The target is a bacterial phage tail collar domain-containing protein.

Target sequence: MMVIDEDLEILLGAIYLFPYPFVPKKWLICDGRSLPTAQYEPLFSLLGNTYGGDGKTTFALPNLIGAEPHPNMKYCIAYSGIFPQRP

Starting antibody Fv, numbered sequentially along each chain: VH: QVKLQQSGAEFVKAGASVKLSCKTSGYDFDLQLMHWVKQSPGQGLEWIGEIQAEYSYANYNQKFKGKATLTVDKSSSTAYMHLNSLTSEDSAVYYCTSEIGFSSSWGQGTTVTVSS VL: DIELTQSPLSLPVSLGDQASISCTSSQSLLSRYGETDLHWYLQKPGQSPKLLIYTVSKRASGVPDRFSGSGSGTDFTLKISRVEAADLGIYFCSQDTYDEVTFGGGTKLEIK

Computed backbone of the complex, before any changes:
Amino acid sequence: MMVIDEDLEILLGAIYLFPYPFVPKKWLICDGRSLPTAQYEPLFSLLGNTYGGDGKTTFALPNLIGAEPHPNMKYCIAYSGIFPQRP
Amino acid sequence: QVKLQQSGAEFVKAGASVKLSCKTSGYDFDLQLMHWVKQSPGQGLEWIGEIQAEYSYANYNQKFKGKATLTVDKSSSTAYMHLNSLTSEDSAVYYCTSEIGFSSSWGQGTTVTVSS
Amino acid sequence: DIELTQSPLSLPVSLGDQASISCTSSQSLLSRYGETDLHWYLQKPGQSPKLLIYTVSKRASGVPDRFSGSGSGTDFTLKISRVEAADLGIYFCSQDTYDEVTFGGGTKLEIK
């Protein structure tokens, strides 16, 4: 794979811990919320309904609220990114 | 389906301020940014900025820092843009929009006319 | 800042013609998310802009298949295979790849 610049690429479905007073573009807080499958199809293809939802029109994010090492930090999941390769 | 209803036309004198509103329905404050865009007569579109309603965090085009202030009131489902120290160069149509790409929904625009 | 340059500024056509509009970015729009967030809008007289194409080549809901988008990196094209009267207006490209959103200067599609 050719590296086009020095920035690291983001894997779809990656979960990062962010210390920001905002949620970055392309990320959602891991708060267990329900999402429509039609709007988040790539992420749905990786998670299925593992964390909730009907697995047809809805699915849920992991709920990591309260698992943060600091109350001002948030776990967030990328809903866009490079599709991870399966073994 | 997001629907955006903007406030009515503004006719103001140079040096004054205005506050434009964008009332939403179907807008998900936890998932969506609200953007504001300027269109001057006979000119293209200029992005003013965006606000993330959940955190009340605004990000501005450098050109509009100090000119525009973005806020939201989640209880009334309304986004606001305040423009200060108006000049004739601020005369334009101002749009709110829920997205720039996929599922983009735009308000009808608010015309601001600044007189000397 | 990422500049988007559209060409031509005015595109006179006859109904039924094929039309082609170019948008060139001052830098690559390929993001670290593996996406190219380049979009196309049509603004008809007296109306708000309406999304036609998102992410280079994906048609928005209700947009006819005579509209197609293509391109990569810095060079992008919108094509209309058979122009209809409803297609007349000003076309804008836009990008939201980084911290700022920018728009092209517009291309007016009009009757000869």

All structures and effects described here are computed predictions, with no experimental confirmation.

## Round 1

The light-chain R32L variant's affinity is estimated to be close to the starting design's. Leucine in this CDR-L1 position packs against target I4 and L8 instead of I10, but keeps the backbone hydrogen bond to I10, which may matter more than the side chain. Arginine stays.

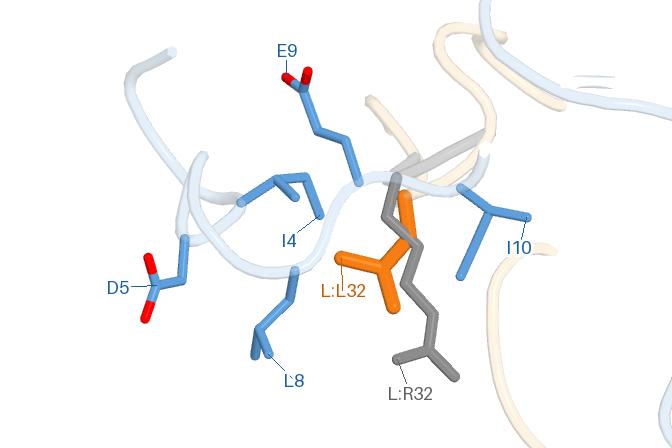
Light-chain R32L near target I4, L8 and I10, with the old side chain gray, the new one orange and target residues blue. Dashes in these pictures mark polar contacts in a single prediction; only those that persist from model to model count as bonds in the text.

## Round 2

Heavy-chain L31M, in CDR-H1, is expected to leave binding about as it is. Methionine, similarly hydrophobic, lies against target L28 and R33 just as leucine does. We keep leucine.

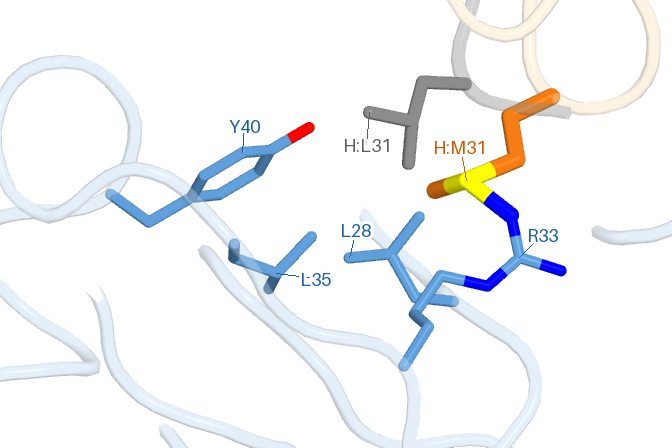
Heavy-chain L31M beside target L28 and R33.

## Round 3

With light-chain Y33L+T97F, predicted binding comes out far weaker. The tyrosine in CDR-L1 packs against target I10, K26, W27, S80 and G81 and hydrogen-bonds to K25, W27 and G81, while the CDR-L3 threonine only grazes K25. The variant cannot be placed reliably. I suspect the loss of tyrosine's polar ring, though phenylalanine could contribute. Both edits are dropped.

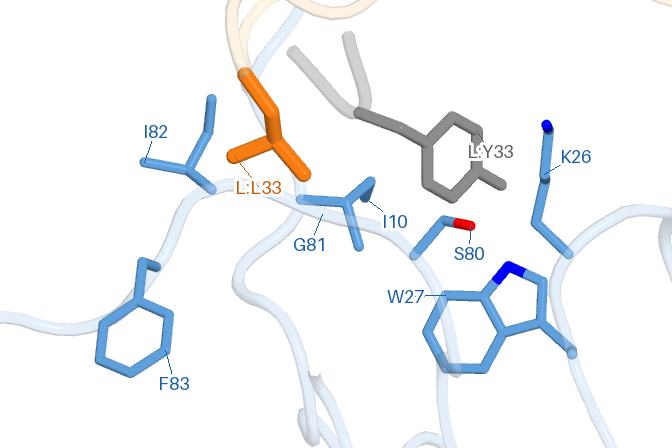
Light-chain Y33L, laid onto the earlier pose, near target I10, K26 and W27.

## Round 4

For heavy-chain F102N + light-chain D37N, the prediction is a large loss. The pair removes a CDR-H3 ring resting on target Q39 and neutralizes a CDR-L1 aspartate paired with target K26. No dependable complex emerges to tell us which matters, and neither is kept.

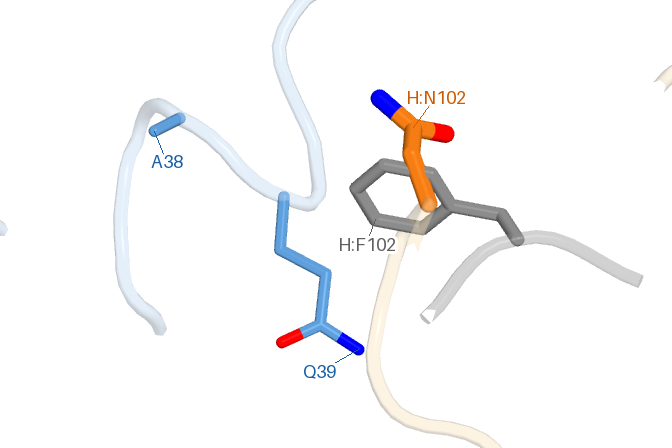
Heavy-chain F102N, laid onto the earlier pose, beside target A38 and Q39.

## Round 5

With light-chain Y33E+Y98W in place, the binder is predicted to underperform the starting design. Glutamate retains only packing on target G81, and neighboring light-chain R32 loses hold of target I10. Light-chain position 98 skims target K25 either way, so the missing tyrosine is the likelier cause. We discard both.

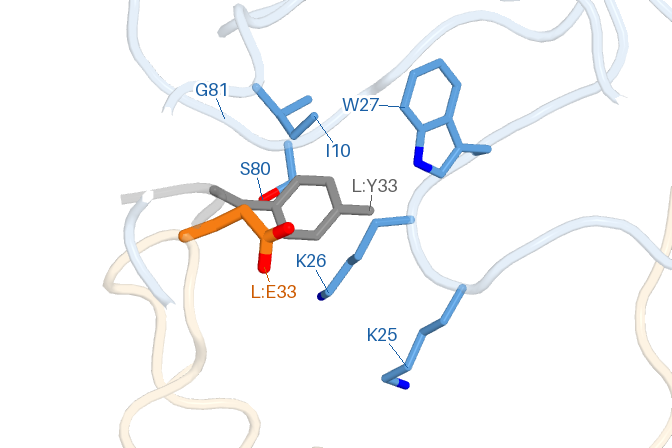
Light-chain Y33E near target I10, K26 and G81.

## Round 6

Modelled binding after heavy-chain Q52F + light-chain Y33T is much weaker. Phenylalanine cannot replace the CDR-H2 glutamine's hydrogen bond to the target V23 backbone, and threonine is probably too short to cover tyrosine's site. The pose is too uncertain to separate these explanations, and the starting design stands.

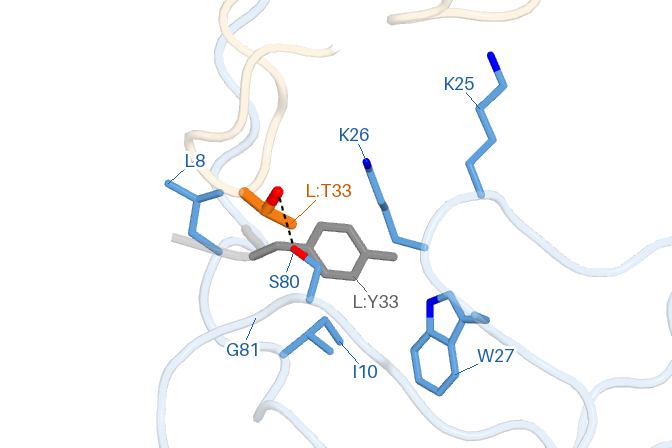
Light-chain Y33T near target I10, K26 and W27.

## Round 7

The heavy-chain I100V variant's affinity is estimated to be higher than the starting design's. Isoleucine makes no consistent contact, whereas valine packs against target Q39 and Y40, and heavy-chain G101 gains a backbone hydrogen bond to Y40. Losing one carbon seems to let CDR-H3 seat better, although heavy-chain Y55 and F102 give up some packing. This becomes the best design so far.

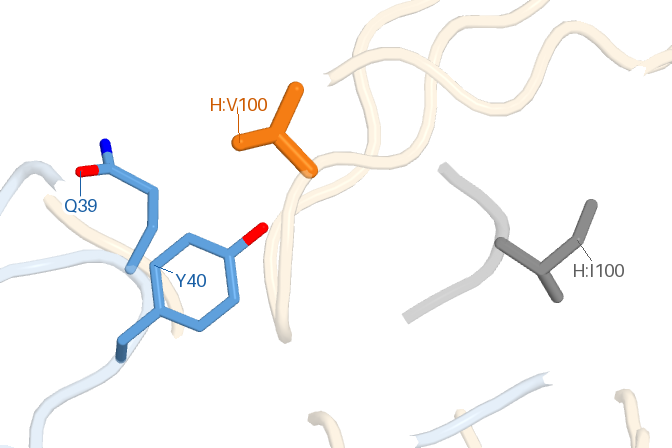
Heavy-chain I100V beside target Q39 and Y40, with the old binder laid onto the new pose.

## Round 8

Heavy-chain Q52R + light-chain Y33R is expected to leave binding roughly unchanged. The heavy-chain arginine loses the bond to target V23. The light-chain one still packs on target I10, K26 and S80 and hydrogen-bonds to S80, so a ring is apparently not essential there. Heavy-chain E99 replaces light-chain D37 as the salt-bridge partner of target K26. Neither edit carries forward.

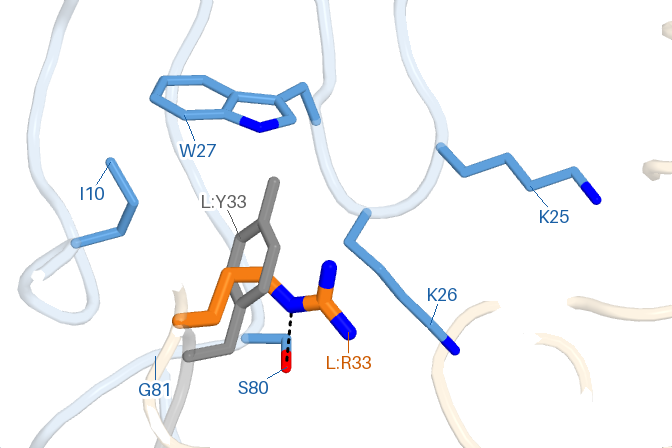
Light-chain Y33R among target I10, K26 and S80.

## Round 9

With heavy-chain L31F + light-chain S31E, computed binding comes out weaker than for the best design so far. Phenylalanine keeps leucine's contacts with target R33 and L35. Glutamate gains a backbone hydrogen bond to target D7, but adjacent light-chain R32 lets go of target I10. That disturbance of CDR-L1 may be the cost, and we drop both.

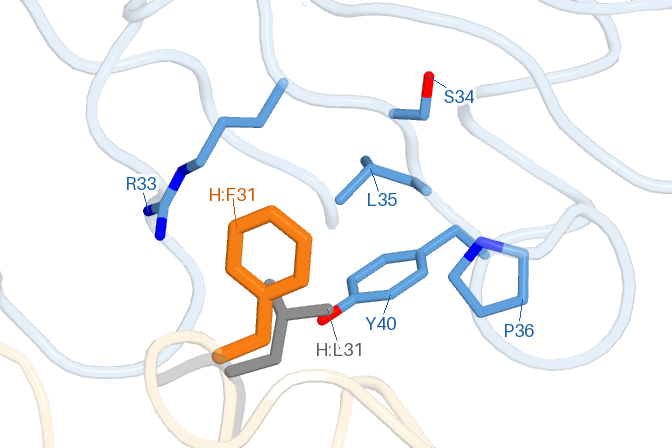
Heavy-chain L31F beside target R33 and L35.

## Round 10

For heavy-chain G101Y + light-chain S31Y, the forecast is a steep loss. The light-chain tyrosine finds no lasting contact. The heavy-chain one reaches target Q39, Y40, P42 and Y79, but glycine's bond to Y40 disappears, and heavy-chain V100 and F102 lose contacts with target Q39. Bulk probably unseats CDR-H3 despite the added packing. Neither is kept.

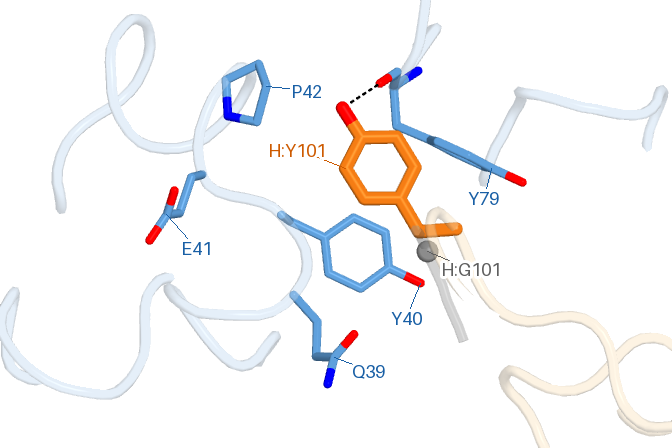
Heavy-chain G101Y among target Q39, Y40, P42 and Y79.

## Round 11

With heavy-chain E54R+Y55V in place, the binder is predicted to outbind the best design so far. In CDR-H2, glutamate pairs with target R33 but sits near the like charge of target D31. Arginine reverses that arrangement and adds packing on target I29, while heavy-chain D28 picks up a salt bridge to R33, plausibly a better distribution of charges. Valine touches target V23 and K74 more lightly than tyrosine. The credit cannot be divided, and both carry forward.

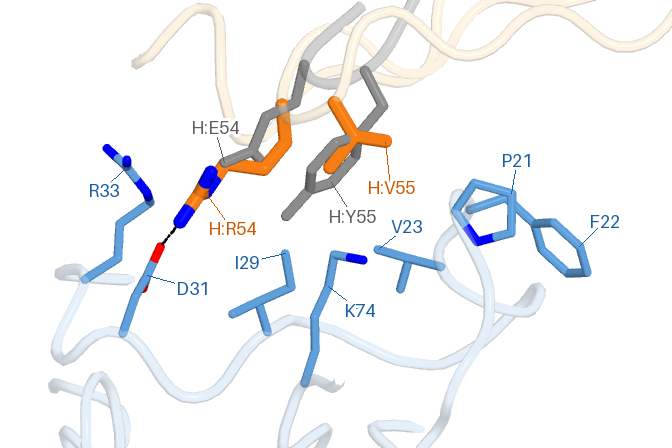
Heavy-chain E54R+Y55V near target V23, I29, D31 and R33.

## Round 12

Predicted binding after heavy-chain L33I + light-chain Y33H is stronger. Histidine preserves packing on target I10, K26, W27 and S80, and hydrogen-bonds to the backbones of S80 and G81 in place of tyrosine's bonds. The smaller polar ring may fit better, even though light-chain D37 loses its salt bridge to target K26. Heavy-chain position 33 has no persistent contact either way, but could act indirectly. We keep both.

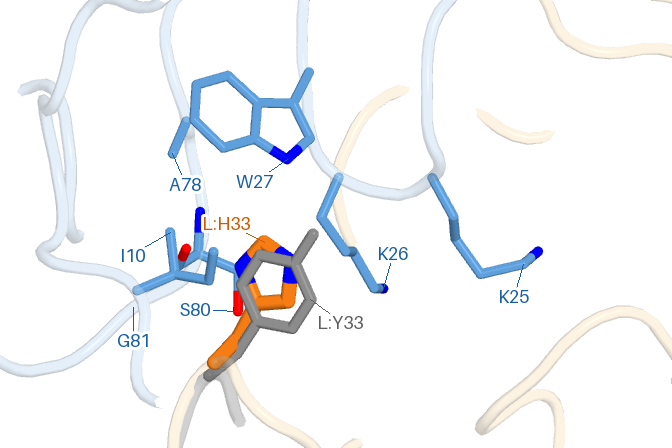
Light-chain Y33H among target I10, K26, W27 and S80.

## Round 13

The heavy-chain Y57W+F102Y variant's affinity is estimated to be close to that of the best design so far. Tryptophan in CDR-H2 covers target P21 and F22 as before. The new tyrosine keeps phenylalanine's packing on target P42 and Y79 and trades packing on S80 for a hydrogen bond. Both sites seem to tolerate another aromatic, but neither edit is adopted.

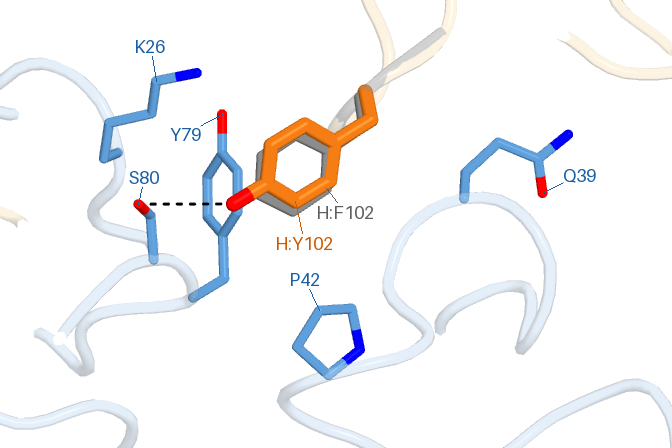
Heavy-chain F102Y near target Q39, P42, Y79 and S80.

## Round 14

Heavy-chain R54G + light-chain D37R is expected to weaken binding greatly. Glycine forfeits the packing on target I29 and the salt bridge to target D31, while the new arginine presses a positive charge against target K26. CDR-H3 also loses some packing. Either edit could be responsible, and both are discarded.

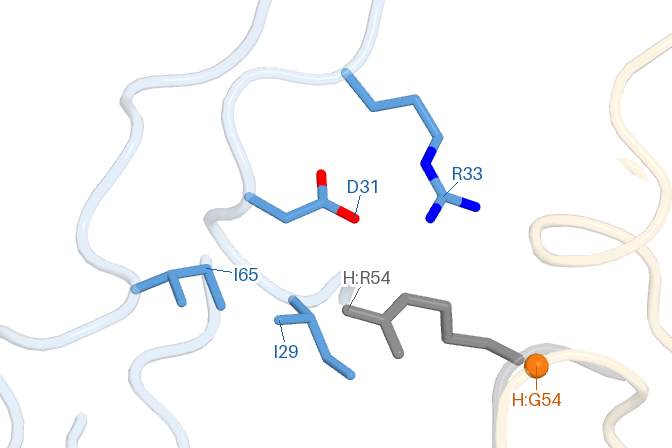
Heavy-chain R54G near target I29, D31 and R33.

## Round 15

With heavy-chain D30N+Y57G, modelled binding comes out far weaker. Asparagine lacks the charge for aspartate's salt bridge and merely brushes target R33, and glycine leaves no ring to cover target P21 and F22. Packing on target V23 also goes. Both edits plausibly contribute, and we keep neither.

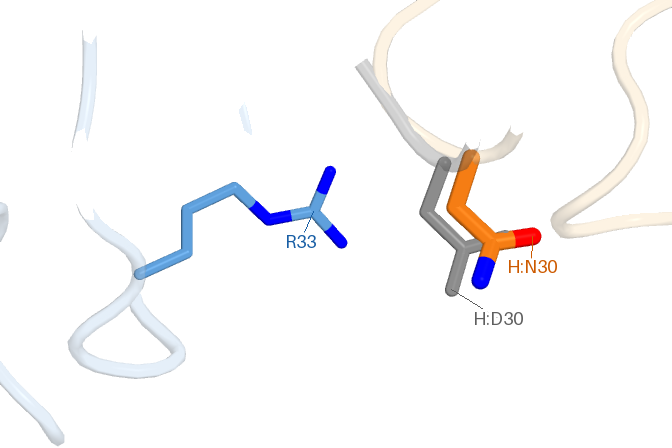
Heavy-chain D30N beside target R33.

## Round 16

For heavy-chain Y57W + light-chain D99R, the prediction is neutral. Tryptophan again lies on target P21 and F22. Light-chain position 99 makes no stable contact with either charge, which probably explains why reversing it changes little. The best design so far stands.

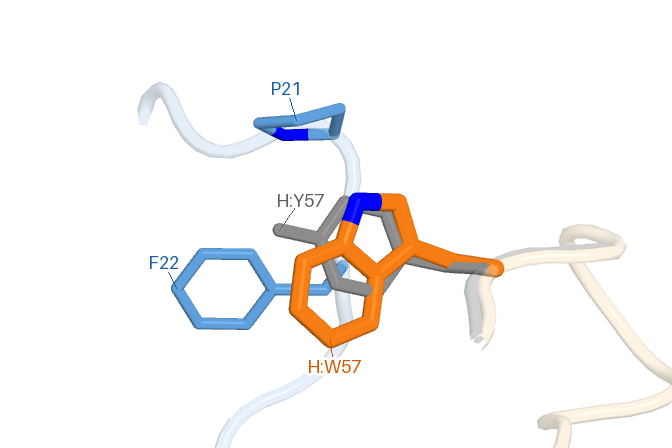
Heavy-chain Y57W beside target P21 and F22.

## Round 17

With heavy-chain R54K+Y57S in place, the binder is predicted to fall short of the best design so far. Lysine reproduces arginine's contacts, including the salt bridge to target D31. Serine touches target F22 but loses P21, and heavy-chain V55 slips off target V23, so the missing ring is my main suspect. Both are dropped.

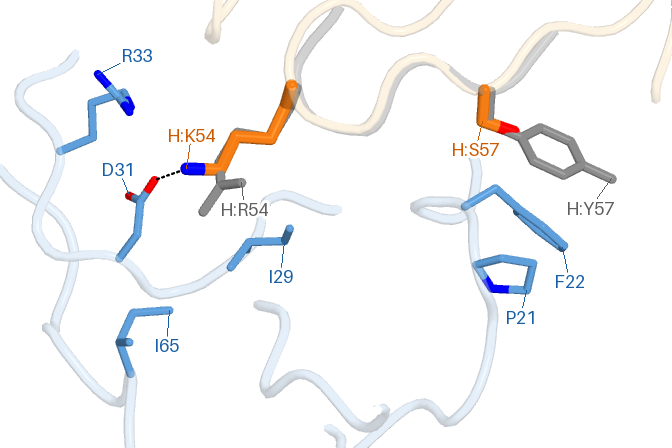
Heavy-chain R54K+Y57S near target P21, F22 and D31.

## What the predictions favor

The best design overall comes from round 12 and carries heavy-chain L33I+E54R+Y55V+I100V with light-chain Y33H. Its interface is confidently modelled, and its predicted binding is far stronger than at the start.

Final sequence: VH: QVKLQQSGAEFVKAGASVKLSCKTSGYDFDLQIMHWVKQSPGQGLEWIGEIQARVSYANYNQKFKGKATLTVDKSSSTAYMHLNSLTSEDSAVYYCTSEVGFSSSWGQGTTVTVSS VL: DIELTQSPLSLPVSLGDQASISCTSSQSLLSRHGETDLHWYLQKPGQSPKLLIYTVSKRASGVPDRFSGSGSGTDFTLKISRVEAADLGIYFCSQDTYDEVTFGGGTKLEIK

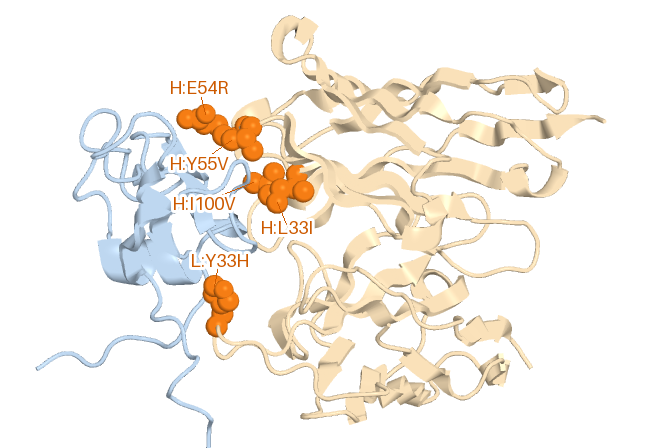
The final complex, with the target pale blue, the binder pale orange and changed side chains as orange spheres.

On the heavy chain, the predictions favor acidic residues at 28 and 30 facing target R33, a basic one at 54 reaching target D31, and an aromatic at 57 over target P21 and F22. CDR-H3 does best with compact V100 and G101 against target Q39 and Y40, followed by an aromatic at 102 on target P42 and Y79. On the light chain, position 33 suits a hydrogen-bonding side chain that spans target I10, K26 and S80, with histidine in the best design, while the backbone at 32 holds target I10.

The changes to avoid, all inferred from paired edits, are bulk at heavy-chain 101, small residues at heavy-chain 57 or 102, lost charge at heavy-chain 30 or 54, leucine, threonine or glutamate at light-chain 33, and a positive charge at light-chain 37 beside target K26.